Nanobody mutations against a DksA/TraR zinc finger protein

The target is a zinc finger DksA/TraR C4-type domain-containing protein from Microbispora.

Target sequence: MAEIRSPRLLMEECRRYTTQLSELRMLLEERLHAARAELDRLRDPYDTYDVAPSAARTRPSAARVRQARLDVAAIEAALERMDRGLYGTCTRCEAFLPLDRLRLAPHVQQCASCAGETRLTA

Starting nanobody sequence: QLQLVESGGGLVQPGGSLRLSCEASGFTISTGVMGWYRQAPGKQRELVAFIFPAGFTGYADSVKGRFTISRDNAKNTVYLQMNSLRPEDTAIYYCAANKNWLYLRFDYWGKGTPVTVSS

All structures and binding effects described here are computed predictions, not measurements.

The first trial changes the nanobody's leucine 104 to glycine, in the CDR3 loop, and the predicted effect is negative. Leu104 lies against Met11, Cys14, Arg15 and Thr18 on a target helix, whereas the glycine variant has no reliably predicted binding position. Glycine removes the side chain and loosens the backbone, which in this design may leave the loop too little support. The starting sequence remains the working design.

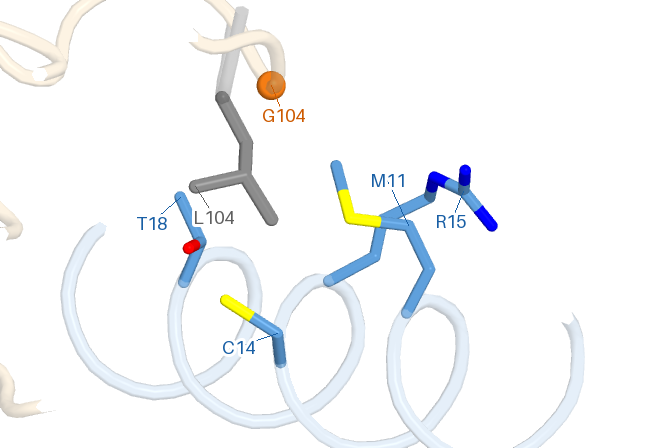
Leucine 104 (gray) to glycine (orange), laid onto the earlier design's pose, with target Met11, Cys14, Arg15 and Thr18 in blue. The close-ups each come from a single predicted structure, whose polar contacts are dashed; only those that persist from model to model count as bonds in the text.

Changing phenylalanine 106 to leucine, also in CDR3, is predicted to weaken binding. The ring rests on the target's Met11, and with leucine the complex becomes uncertain. Aromatic rings pair well with methionine, and a smaller, branched side chain may not cover it as well.

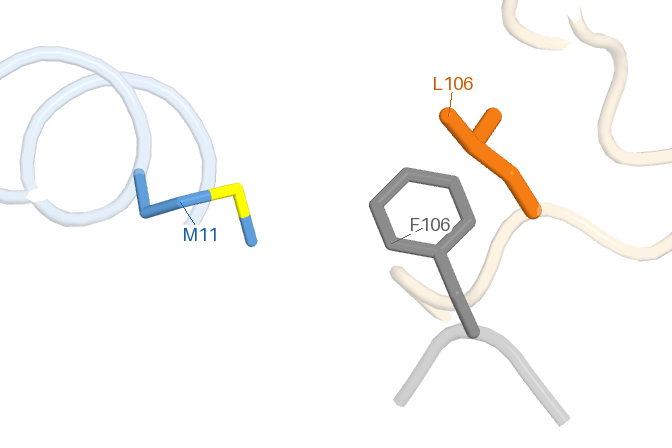
Phenylalanine 106 to leucine, beside target Met11.

Next comes glycine 58 to glutamine in CDR2, which is expected to reduce affinity sharply. Gly58 just grazes the target's Leu10, and the variant cannot be placed with confidence. There is probably little room for a long polar side chain so close to that leucine.

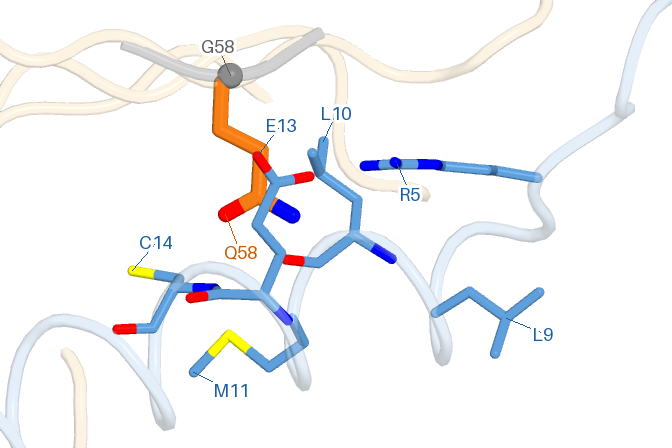
Glycine 58 to glutamine, overlaid on the earlier pose, with target Arg5, Leu9, Leu10, Met11, Glu13 and Cys14.

With tryptophan 101 to glutamate in CDR3, the nanobody is expected to be a weaker binder. Trp101 sits against the target's Leu21 and Met82, while the glutamate version finds no convincing fit. A small, charged group is likely a poor partner for those two hydrophobic side chains.

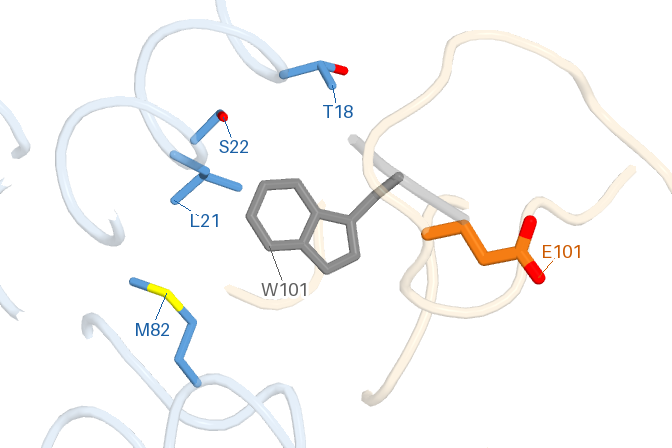
Tryptophan 101 to glutamate, with target Thr18, Leu21, Ser22 and Met82.

In CDR1, serine 30 to asparagine has a negative predicted effect. Ser30 only brushes the target's Arg84, and the variant's placement is unclear. So light a contact does not explain the loss.

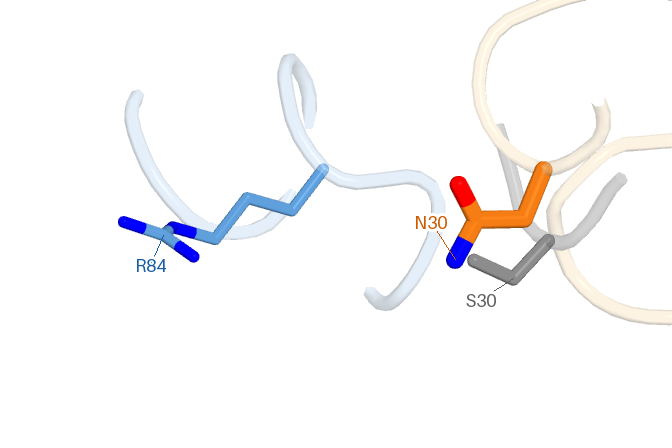
Serine 30 to asparagine, near target Arg84.

Mutating phenylalanine 56 to alanine in CDR2 is predicted to weaken binding greatly. The ring lies against the target's Glu13 and Tyr17, and without it no dependable complex emerges. Alanine's methyl group presumably cannot replace a broad aromatic surface next to the tyrosine.

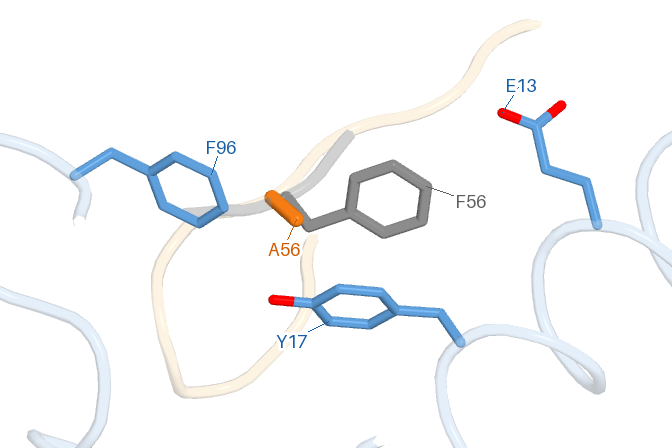
Phenylalanine 56 to alanine, overlaid on the earlier pose, with target Glu13, Tyr17 and Phe96.

The next trial changes tyrosine 103 to asparagine in CDR3 and is expected to enhance affinity. Neither residue keeps a consistent contact with the target, and elsewhere the nanobody's Asp61 loses its hydrogen bond to the backbone of target Arg5. The contacts do not account for the gain, though a change in the loop's preferred shape might. Asn103 joins the working design.

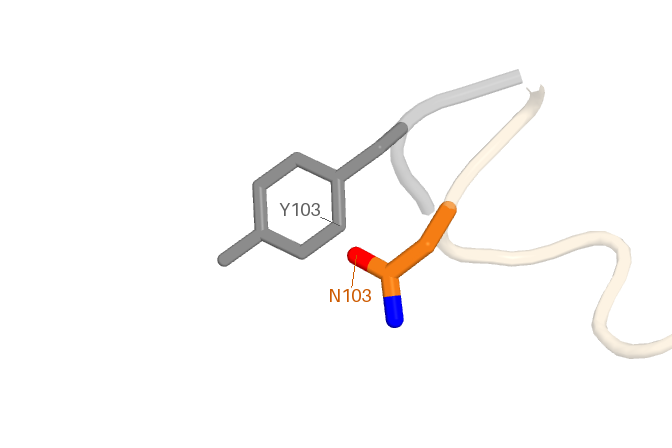
Tyrosine 103 to asparagine, with no target residue close enough to be drawn.

On this new background, phenylalanine 56 to leucine has a strongly negative predicted effect. In the working design, Phe56 touches two target rings, Tyr17 and Phe96, while the leucine variant has no well-defined position. Leucine is still hydrophobic, so together with the alanine result this suggests that the size and flat shape of the ring matter.

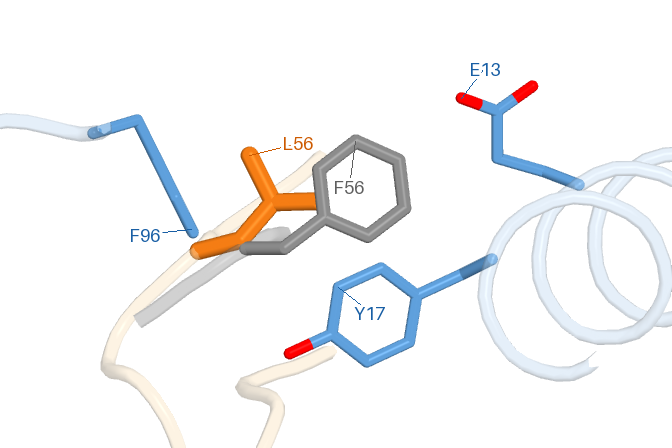
Phenylalanine 56 to leucine, with target Glu13, Tyr17 and Phe96.

Leucine 104 to glycine is now tried alongside Asn103, and the result is expected to be a much weaker binder. Leu104 still covers the target's Met11, Cys14, Arg15 and Thr18, and removing its side chain again leaves the complex unresolved. Asn103 apparently does nothing to help the loop tolerate glycine.

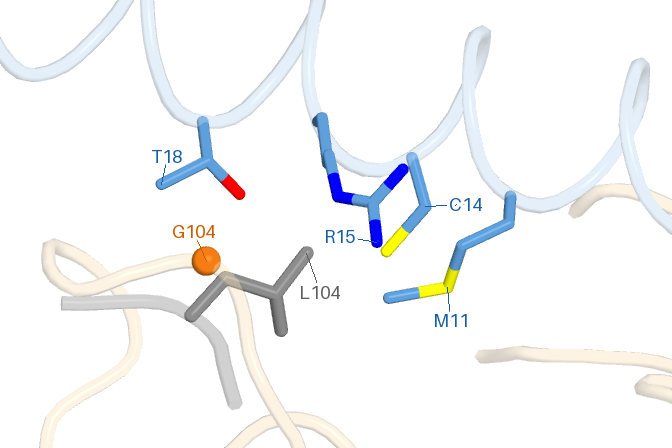
Leucine 104 to glycine, with target Met11, Cys14, Arg15 and Thr18.

A larger replacement, leucine 104 to tyrosine, is expected to reduce affinity substantially. Leucine's fit against that same stretch of target helix gives way to an uncertain arrangement. The longer, rigid ring may be too bulky for the space.

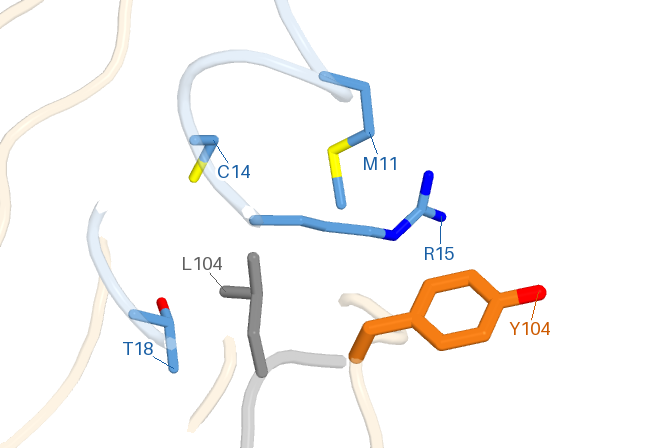
Leucine 104 to tyrosine, overlaid on the earlier pose, with target Met11, Cys14, Arg15 and Thr18.

Back in CDR2, alanine 54 to threonine is predicted to weaken binding severely. The backbone of Ala54 forms a hydrogen bond with the backbone of Gly85 in a target loop, and the threonine variant cannot be positioned reliably. Such a bond brings the two chains close together, and a side chain that branches next to the backbone could crowd them or distort the turn.

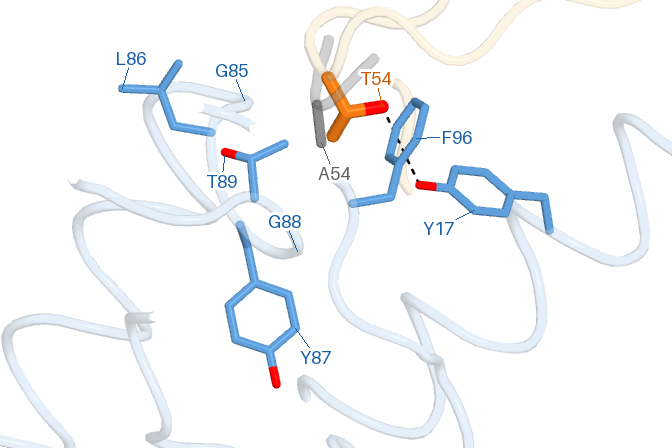
Alanine 54 to threonine, with target Tyr17, Gly85 through Thr89, and Phe96.

For leucine 104 to arginine, the predicted effect is strongly negative. The target patch under Leu104 includes hydrophobic Met11 and Cys14 as well as positively charged Arg15, and with arginine no clear binding mode appears. Both the extra length and the like charge may count against it.

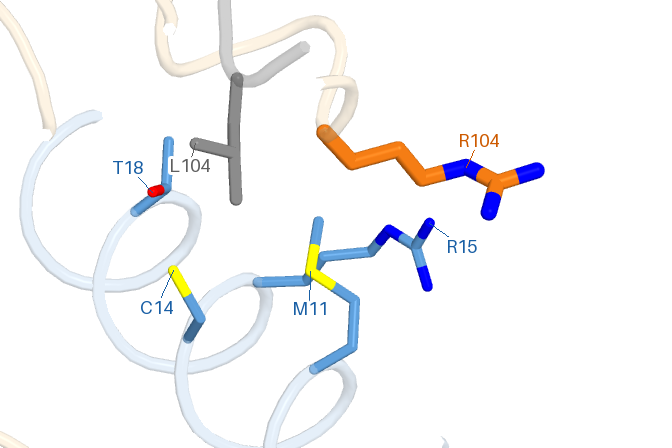
Leucine 104 to arginine, overlaid on the earlier pose, with target Met11, Cys14, Arg15 and Thr18.

Changing valine 33 to leucine in CDR1 is predicted to strengthen binding. Val33 makes only glancing contact with the target's Cys14, and Leu33 has no persistent target contact at all. Other parts of the nanobody shift, however: Ala54 now meets target Phe96, and Trp101 trades its contact with target Met82 for one with Gly85. The benefit may therefore be indirect, with the larger side chain adjusting how the neighboring loops sit. The working design now carries Leu33 and Asn103.

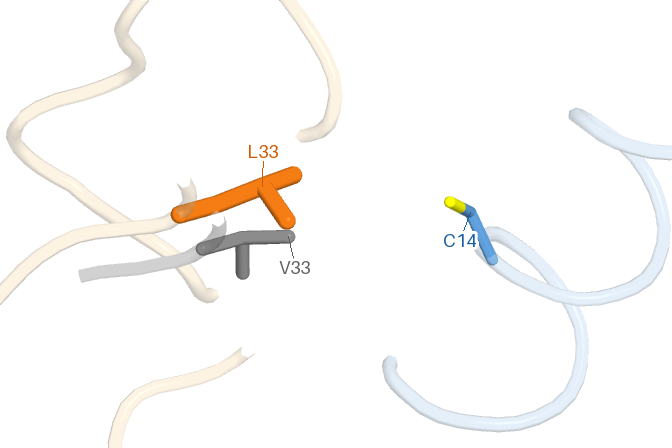
Valine 33 to leucine, near target Cys14.

With both of those in place, leucine 104 to glycine is expected to enhance affinity. Leu104 rests on the target's Cys14, Arg15 and Thr18, whereas Gly104 only skims those residues and Met11. New contacts form elsewhere: the nanobody's Thr31 meets target Arg84, its Leu33 reaches target Cys14, and its Trp101 makes a hydrogen bond to the backbone of target Met82.

Only position 33 differs from the previous trial of this mutation, so the reversal depends on Leu33. One reading is that the nanobody needs a leucine against the target's Cys14, and once position 33 can supply it, trimming position 104 lets the loops settle more closely. Gly104 is carried forward.

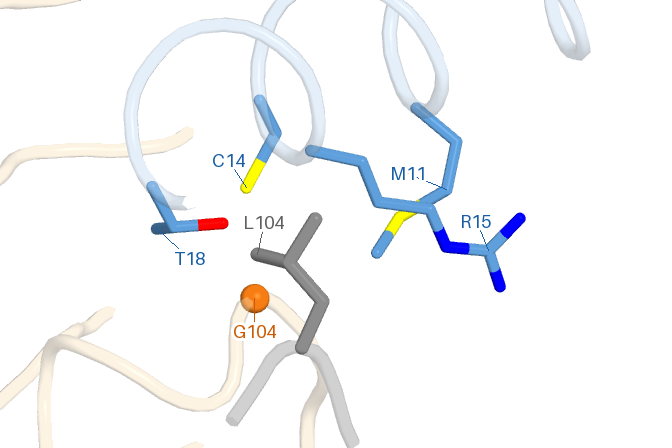
Leucine 104 to glycine, beside target Met11, Cys14, Arg15 and Thr18.

Mutating phenylalanine 50 to serine in CDR2 is expected to give a far weaker binder. Phe50 spans Leu10, Glu13 and Cys14 on the target helix, and the serine variant yields no trustworthy complex. A small polar side chain probably leaves a gap over this largely hydrophobic surface, and the working design keeps Phe50.

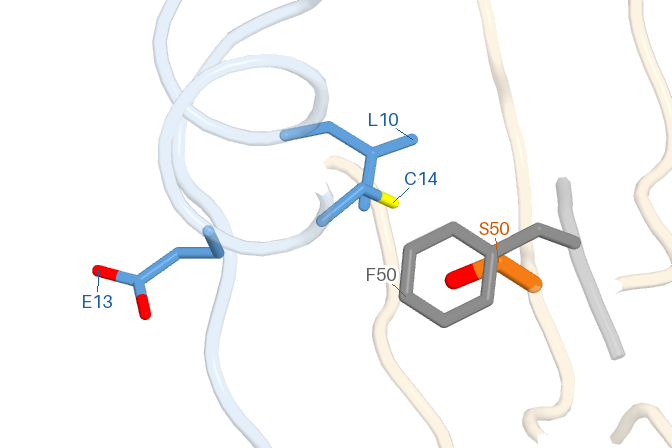
Phenylalanine 50 to serine, with target Leu10, Glu13 and Cys14.

The best design of the series combines valine 33 to leucine, tyrosine 103 to asparagine and leucine 104 to glycine. It is expected to be a much stronger binder than the starting nanobody, although confidence in its modelled interface is moderate.

Final sequence: QLQLVESGGGLVQPGGSLRLSCEASGFTISTGLMGWYRQAPGKQRELVAFIFPAGFTGYADSVKGRFTISRDNAKNTVYLQMNSLRPEDTAIYYCAANKNWLNGRFDYWGKGTPVTVSS

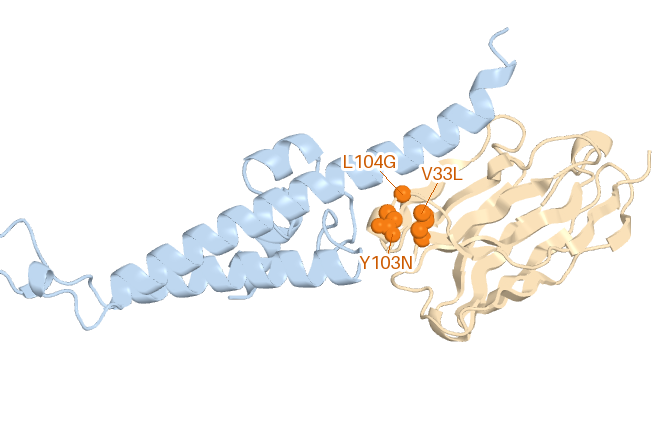
The whole final complex, with the target in pale blue, the nanobody in pale orange and the side chains that differ from the start as orange spheres.

Against this target, the predictions favor aromatic and hydrophobic side chains covering the helix face from target Leu10 to Leu21. On the nanobody, that means Phe50 over target Leu10 and Cys14, Phe56 against target Tyr17 and Phe96, Trp101 across target Leu21 and Met82, and Phe106 on target Met11. The nanobody's Leu47, Phe52 and Leu102 extend this surface, though no trial tests them.

The predictions also favor small residues where the chains come close: glycine at nanobody position 58, and alanine at 54, where the backbone bonds to target Gly85. Serine is preferred to asparagine at nanobody position 30, and asparagine to tyrosine at 103, for reasons the contacts leave open. Positions 33 and 104 are best chosen together, since valine at 33 favors leucine at 104, while leucine at 33 favors glycine. The mutations to avoid, on this computed evidence, are those that replace the interface rings with smaller or charged side chains, enlarge positions 54 or 58, or put a bulky or positively charged residue at 104.